# Side-chain swaps in a minibinder against a Flavobacteriaceae CBS domain protein

The target was a CBS domain-containing protein from Flavobacteriaceae.

Target sequence: MISLQEFIIRKNKYFDLETSFSDVVDVLINKNLTHFPVVENGIFLGNISLDDAETFTQNNPIEDARALFEIFFVRETSFWFEVLELFSKHQTNIIPVLDKNNKVVGYYLFDDVIPFFNETPFLKEIGTTVIIEKDIYSYSISQVSQIFEINNSKILGIIISEVEGNIAQIIIKATSININEIIQSLRRYEYNIISEHIEDQFLSDLKDRSDYLDKYLNI

Starting minibinder: SIFFLELILFDKDGRKLYTFRFTFTDADRKADGKSNGKKSKSVAASLAQKILNAALEAARRNS

In silico complex, binder last:
């Protein structure tokens, strides 16, 4: 089994306060990074962003932006979901890893961590995926969860997104599914069933919904 | 308006492990580039799309 810690990139070269803004911009653009750690005399000072670096005079040292450094990091003992949360919270594709002495020992890259989903039951277990919709102000995840539980299904994961028209689209993957009874219960609670539950057609419908989300998010 | 993507993961015993939420602003959503001639996507939108794609690939693989 692959642990999250095996994804830590263990490089020991980071920016220092004497690094120029032009060097920061060049490195971040070349490596397609949003941020990178700044370390001075073995002390982690924070992360400089490409957005901030681009606003300063090119030949000046990044010490000039020290007040703008963003303080975020994880520990080697952090769980993968804690790491994923920071990517979103700080809108970064890189997160430094500090040891107990606050020394930077490496970093995670978002693209490296995403495949770790294969180690979660959501991606690892065989199951059935159900897609439903309801008004964004009236859906209840506890209600949906109870419907599955009463029908002897274990939910592996739920993805909820807002789509056009104030609609919550809810994607549920679950094991041991009694699909007909679950669908009847969901309809009784006024959920609209989007996916078809003949297995081959089901996969086709999931692809169509992904394409819809791409267009809605303009991604 | 504000949009979101939420991911809820469970262990094999059905206990909720984690709720992870991405929230998008109108600026994040409107990364069309055509209004100002630039094509860019917010970091939040790019991350959410990659998570969604991984989940859909898993649904195709394991259904």
């Amino acid at each position: 089994m692959i642990s999250l810690q095996e994804f830590i990139i263990r490089k020991n070269k980071y920016f220092d306060l004497e690094t120029s803004f032009s060097d920061v911009v060049d490195v971040l653009i070349n490596k397609n990074l949003t941020h990178f750690p700044v370390v001075e005399n073995g002390i982690f000072l924070g992360n400089i962003s490409l957005d901030d670096a681009e606003t300063f005079t090119q030949n000046n040292p990044i010490e000039d932006a020290r007040a703008l450094f963003e303080i975020f990091f994880v520990r080697e003992t952090s769980f993968w979901f804690e790491v994923l949360e920071l990517f979103s919270k700080h809108q970064t594709n890189i997160i430094p890893v500090l040891d107990k002495n606050n020394k930077v020992v490496g970093y995670y890259l978002f693209d490296d961590v995403i495949p770790f989903f294969n180690e979660t039951p959501f991606l690892k277990e065989i199951g059935t995926t159900v897609i439903i919709e309801k008004d964004i102000y009236s859906y209840s995840i506890s209600q949906v969860s109870q419907i599955f539980e009463i029908n002897n299904s274990k939910i592996l994961g739920i993805i909820i997104s807002e789509v056009e028209g104030n609609i919550a689209q809810i994607i549920i993957k679950a094991t041991s599914i009694n699909i007909n009874e679950i669908i009847q219960s969901l309809r009784r609670y006024e959920y609209n069933i989007i996916s078809e539950h003949i297995e081959d057609q089901f996969l086709s419908d999931l692809k169509d919904r992904s394409d819809y989300l791409d267009k809605y998010l303009n991604i | 308006s504000i949009f979101f993507l939420e991911l809820i993961l469970f262990d094999k015993d059905g206990r909720k492990l984690y709720t992870f939420r991405f929230t998008f602003t109108d600026a994040d959503r409107k990364a069309d580039g055509k209004s100002n001639g630039k094509k860019s996507k917010s970091v939040a939108a790019s991350l959410a799309q990659k998570i969604l794609n991984a989940a859909l690939e898993a649904a195709r693989r394991n259904s």

All structures and effects on binding here were a model's best guesses, computed rather than measured.

## E6→F + L7→V + I8→R + L52→R

In the starting design, the first parent, binder E6 and I8 formed backbone hydrogen bonds with target I160 and I158 and packed against that strand. Binder L7 touched target F117 and I159, while helix residue L52 grazed target I171.

The mutant ranked worse and could not be placed reliably. Burying arginine against isoleucines or shortening L7 may have disturbed the strand pairing, but no swap was isolated.

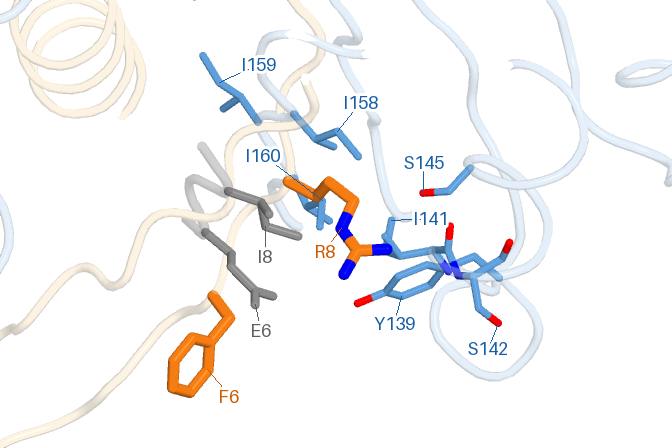
Binder I8→R and E6→F on the parent's pose near target I158 and I160, with old side chains gray, new ones orange and target residues blue. In every panel, a dashed line is a polar contact in that particular model; the discussion ignores those that don't recur across predictions.

## F10→R + A55→Y

Binder F10, on the first strand, lay against target I155 through I158 and hydrogen-bonded backbone to backbone with L156. In the binder's second helix, A55 touched target F122.

This pair ranked worse, with no dependable pose. Arginine probably covered the nonpolar patch poorly, and tyrosine may have been too large for alanine's space.

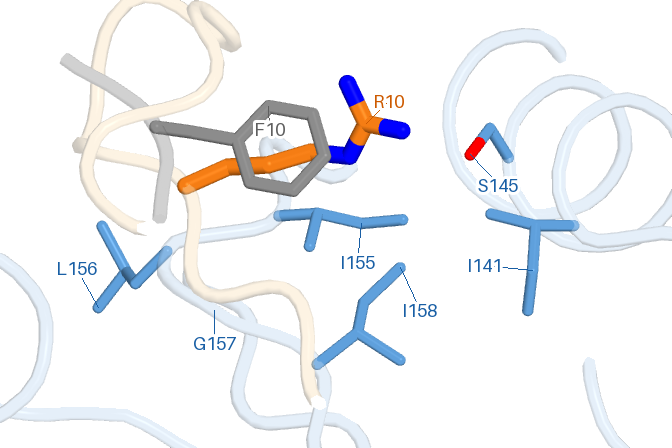
Binder F10→R on the parent's pose, beside target I155, L156 and I158.

## L9→K + N62→V

The binder's strand residue L9 rested on target W80 and F122. Near the chain's end, binder N62 hydrogen-bonded to the backbone of target L123.

The result ranked worse, and its position on the target was uncertain. Lysine presumably put a charge among aromatic rings, while valine had no side-chain group for the hydrogen bond.

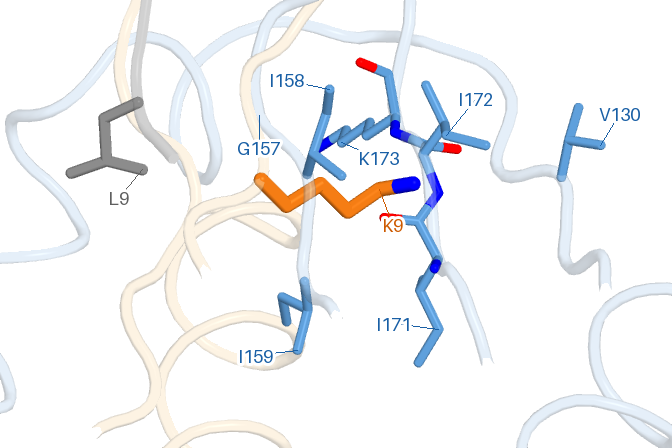
Binder L9→K on the parent's pose, near target I159, I171 and K173.

## D32→G + A58→S

Binder D32 sat in a loop without lasting target contact, and A58, late in the second helix, touched target L123.

The mutant ranked about level with the parent, which was kept. G32 stayed clear of the target, and S58 hydrogen-bonded to target K173. A small polar contact apparently made an even trade for a small nonpolar one.

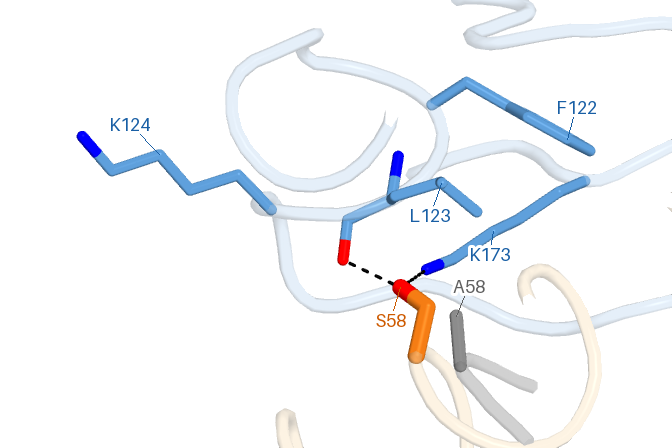
Binder A58→S with target F122, L123 and K173.

## S40→R + A54→K

Loop residue S40 of the binder had no stable partner. Its helix residue A54 only brushed target F117 and L123.

This mutant ranked better and became the parent. Binder R40 lay against target L50 and formed salt bridges with target D51 and E54. Binder K54 packed on target F117 and hydrogen-bonded to N118. Both long side chains offered a nonpolar stem and a charged tip, and probably reached surface the short ones had missed, though their shares could not be separated.

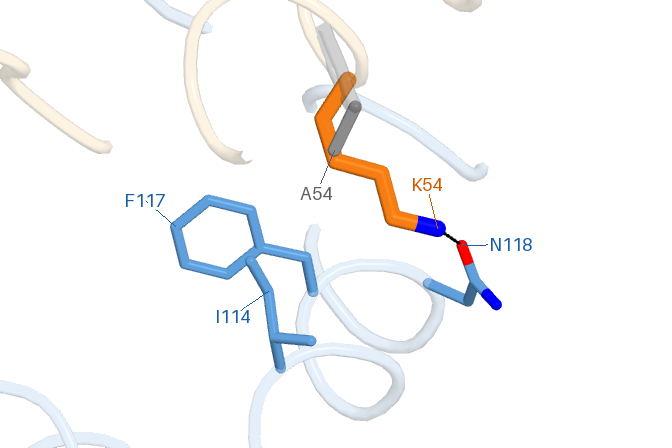
Binder A54→K with target I114, F117 and N118.

## A55→E + R61→M

In the new parent, binder A55 nestled against target F122 and I159, and binder R61 hydrogen-bonded to the backbone of target L123.

The ranking was far worse, and no convincing complex emerged. Glutamate likely brought bulk and charge into a tight nonpolar site, consistent with the earlier tyrosine mutant. Methionine also could not supply arginine's hydrogen bond.

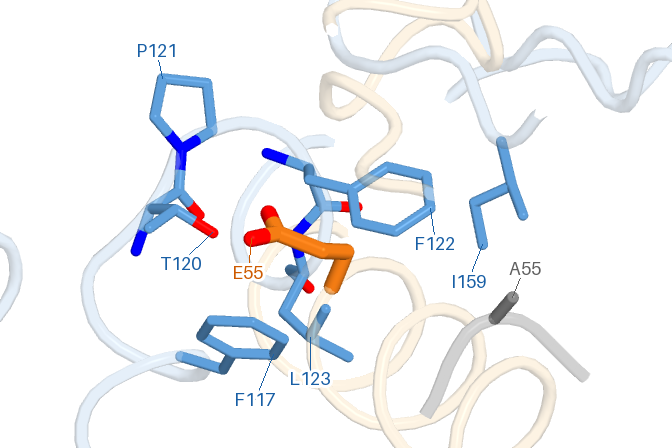
Binder A55→E on the parent's pose, among target F117, F122 and I159.

## L47→M + K54→V

Along the binder's second helix, L47 touched target F87 and F110, while K54 contacted target F117 and N118.

The ranking hardly moved, so the parent stayed. Binder M47 kept both phenylalanines and reached target Q91 and T92. Binder V54 retained target F117 and added L123, but lacked the bond to N118. Extra packing may have offset that loss.

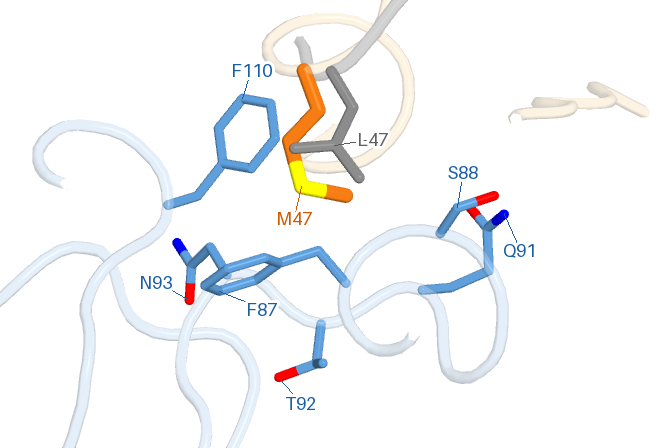
Binder L47→M with target F87, Q91, T92 and F110.

## F20→L + L52→K

Binder F20, on the second strand, packed against target L84 and E85. Binder L52 leaned on target L217.

Together the swaps ranked far better, and both were carried forward. The binder shifted, with L20 keeping the same partners and K52 hydrogen-bonding to target S161 and Q169 while lying along I171. Binder L9 also reached target F81. Lysine plausibly suited this mixed polar and nonpolar surface, although the smaller residue at 20 could also have helped the binder settle.

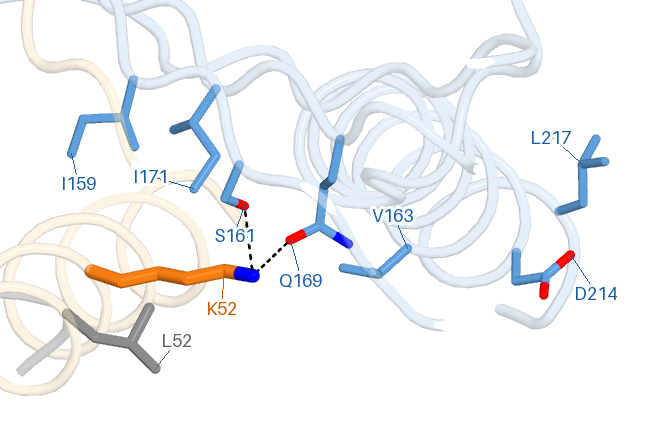
Binder L52→K with target S161, Q169, I171 and L217.

## A44→R + K52→E

Binder A44, early in the second helix, touched target S88. Binder K52 held its new contacts with target S161, Q169 and I171.

This combination ranked far worse and lacked a trustworthy pose. Reversing the charge at 52 was a plausible cause, since the target carried several acidic residues nearby, but the larger side chain at 44 could not be excluded.

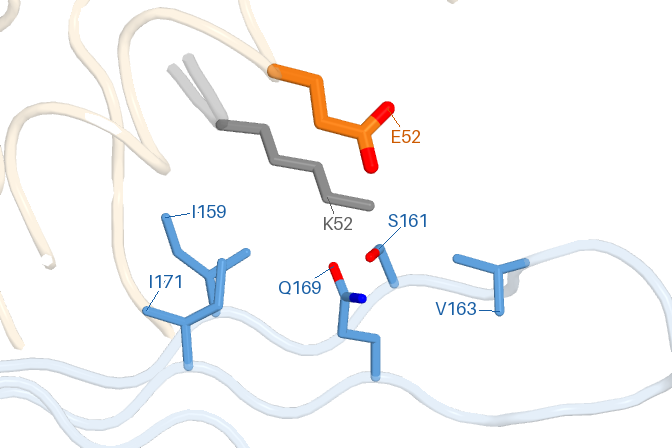
Binder K52→E on the parent's pose, near target S161, Q169 and I171.

## I51→L + K52→L

Binder I51 packed on target F117, next to binder K52 and its bonds to target S161 and Q169.

The double leucine mutant ranked far worse. In a shifted pose, binder L51 only grazed target I114 and L52 scarcely reached target S210. Binder L5 also lost target I159 and S161. Restoring leucine at 52 supported a role for lysine in the earlier gain, though the altered branching at 51 may have mattered too.

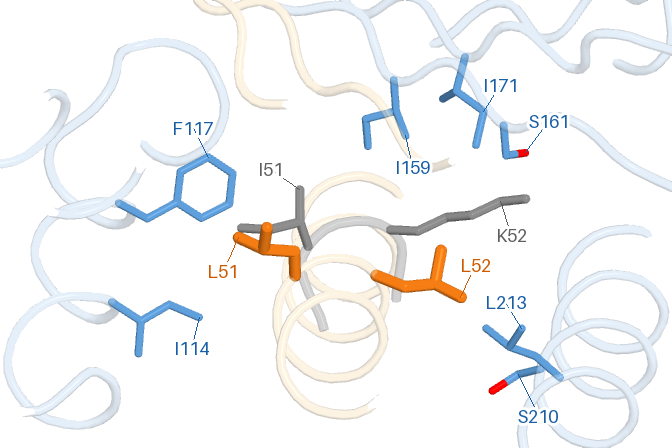
Binder I51→L and K52→L with target I114, F117, S161 and S210.

## E6→W + R29→N + A55→Y + S63→Y

Binder E6 paired with target I160, and binder A55 touched target F122 and I171. R29, in the binder's first helix, skimmed target E164, while its terminal S63 had no regular contact.

The mutant ranked far worse, its placement unresolved. Crowding at 55 again seemed likely, but an aromatic at 6 had also appeared in an earlier losing mutant.

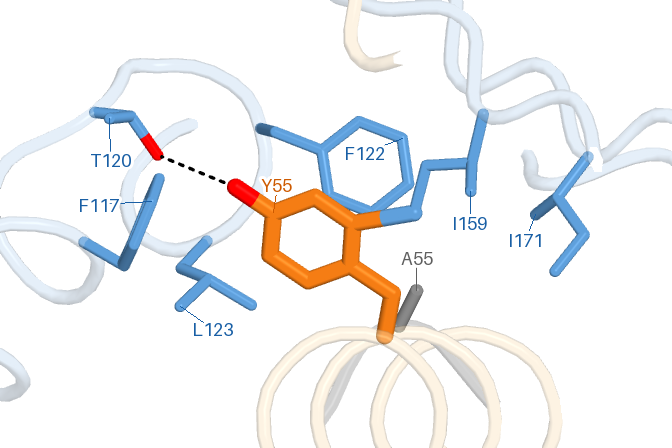
Binder A55→Y with target F117, F122, I159 and I171.

## F4→M + I8→A + Y18→R + L56→A

On the binder's first strand, F4 covered target I136, I160 and E162, and I8 covered I158 and I160. Binder Y18 rested on target F81, and binder L56 on target I171.

These swaps ranked far worse, and the model found no reliable docking. Each removed a ring or shortened a nonpolar side chain, so the cumulative loss of packing was the probable cause.

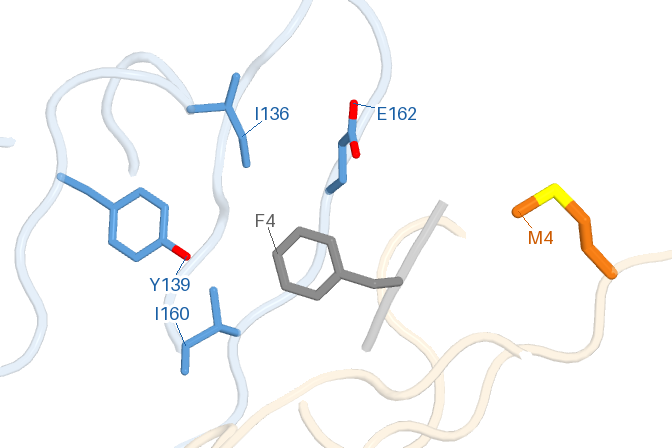
Binder F4→M on the parent's pose, with target I136, I160 and E162.

## F3→Y + K39→R + A44→R + S46→Q

Binder F3 touched target E162, and the binder's loop residue K39 had no fixed partner. In the second helix, binder A44 met target S88 and binder S46 met target F110.

The mutant ranked better and took over as parent. Binder R44 hydrogen-bonded to the backbones of target S88 and K89 and also engaged Q91. Binder Q46 stayed on target F110, Y3 made only glancing contacts, and R39 remained free. Arginine's bonds near the end of a target helix were the most visible explanation, though not an isolated one. Its acceptance here pointed to K52→E as the trouble in their earlier pairing.

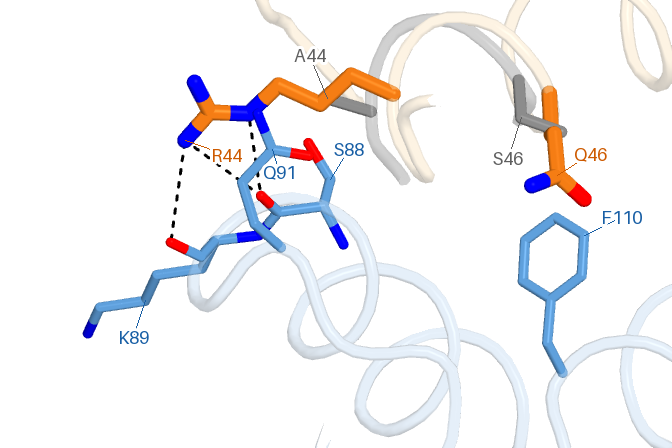
Binder A44→R and S46→Q with target S88, K89, Q91 and F110.

## K38→S + V43→I

The binder's loop residue K38 made no persistent contact. Binder V43, at the start of the second helix, sat among target F87, Q91, T92 and F110.

The ranking was essentially unchanged, and the parent was retained. Binder I43 added target T34 and N93 and a backbone bond to Q91, while S38 stayed unengaged. The site seemed to have room for isoleucine without rewarding it.

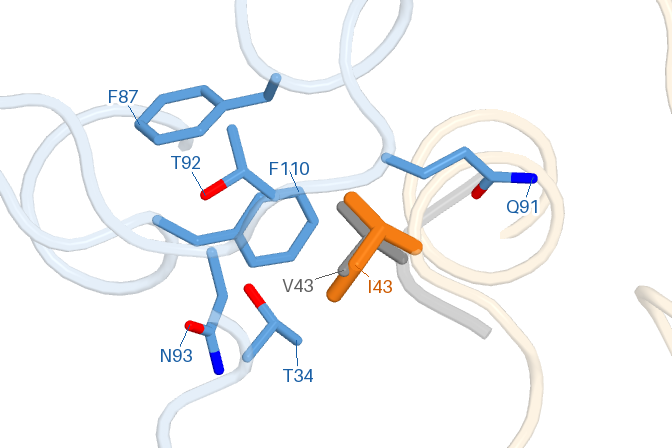
Binder V43→I with target T34, F87, Q91 and F110.

## K38→S + R60→K

Binder K38 had no target partner, and binder R60, late in the second helix, lay near the like charge of target K207.

Here the mutant ranked far worse. Neither new residue held a target contact, and binder V43, R44 and L47 lost contacts with target F87, K89 and L84, respectively. K38→S had just been tolerated, which cast suspicion on R60→K, but the local contacts did not explain so large a drop.

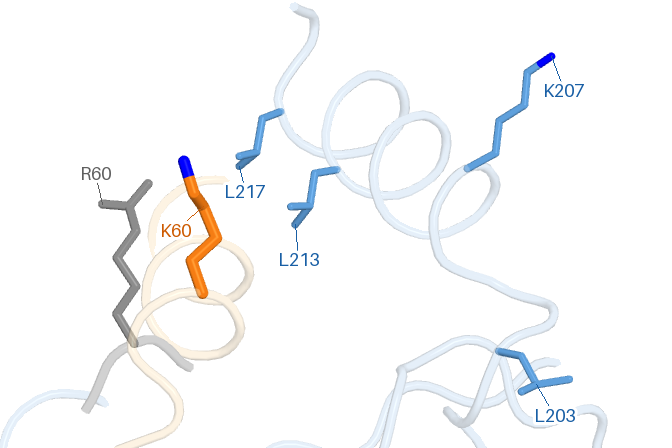
Binder R60→K with target L203, K207 and L213.

## D28→E + V43→I

Binder D28, in the first helix, had no steady hold on the target. Binder V43 occupied the site by target F87, Q91, T92 and F110.

This mutant ranked much like the parent and did not replace it. The pose shifted, binder E28 hydrogen-bonded to target Q91, and I43 repeated its wider contacts. Binder L9 lost target F117 and F122, perhaps cancelling those additions.

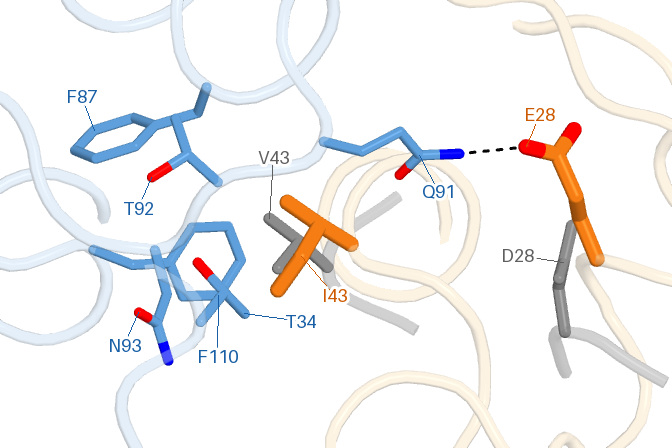
Binder V43→I and D28→E with target F87, Q91, T92 and N93.

## V43→I + L56→R + E57→A + A58→S

Binder V43 again started beside target F87 and F110. Further along the helix, binder L56 touched target L213, E57 touched target L123, and A58 contacted target F122, L123 and K173.

The set ranked far worse, with no credible pose. I43 had been tolerated twice and S58 once, in an older parent. Lost packing at 56 and 57 was therefore the likelier explanation.

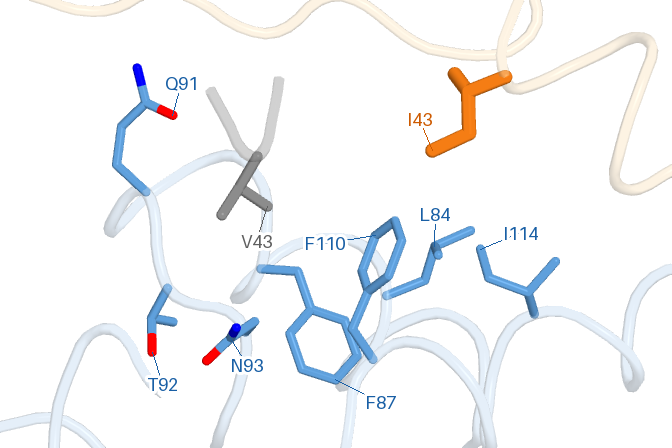
Binder V43→I on the parent's pose, near target F87, Q91 and F110.

## K38→S + K52→E

Binder K38 remained without a partner, while binder K52 packed on target I219 in this parent.

The pair ranked far worse. Binder E52 hydrogen-bonded to target S161 and S38 stayed free, but binder L20 lost target F81 and binder A58 lost target L123. A hydrogen bond alone evidently did not suffice at 52, where negative charge near target D214 may have been unfavorable. K38→S, present in another large drop, could not be fully cleared.

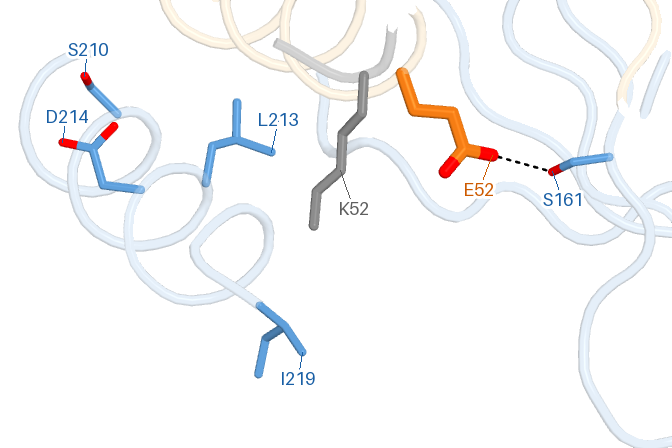
Binder K52→E with target S161, D214 and I219.

## The best design and what the target favored

The best design carried F3→Y + F20→L + K39→R + S40→R + A44→R + S46→Q + L52→K + A54→K. It ranked far better than the start, with a confidently predicted interface.

Final sequence: SIYFLELILFDKDGRKLYTLRFTFTDADRKADGKSNGKRRKSVRAQLAQKIKNKALEAARRNS

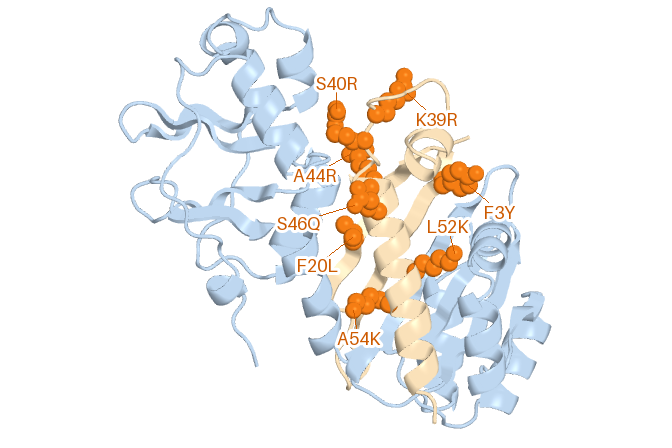
The final complex, with the target pale blue, the binder pale orange and changed side chains as orange spheres.

The predictions favored a binder strand paired through the backbones of F4, E6, I8 and F10 with target E162, I160, I158 and L156. They favored nonpolar side chains at binder 4 and 7 through 10, with L7 and L9 covering the target's aromatic cluster around F81 and F117. Binder Y18, L20 and F22 extended that coverage along the target helix toward S88.

On the binder's second helix, the model preferred nonpolar residues at 43, 47, 51 and 56, with isoleucine tolerated at 43 and methionine at 47. Small residues suited 55 and 58 near target F122. Long basic side chains at binder 40, 44, 52 and 54 accompanied the gains, although R40 had no steady contact in the final complex and valine was tolerated at 54. Lysine at 52 had the most consistent support.

The predictions argued against charges or truncations in the strand's nonpolar positions, bulk at 55, glutamate at 52 and, less clearly, replacing R60. Every swap was made alongside others, so these preferences remained inferences about predicted binding.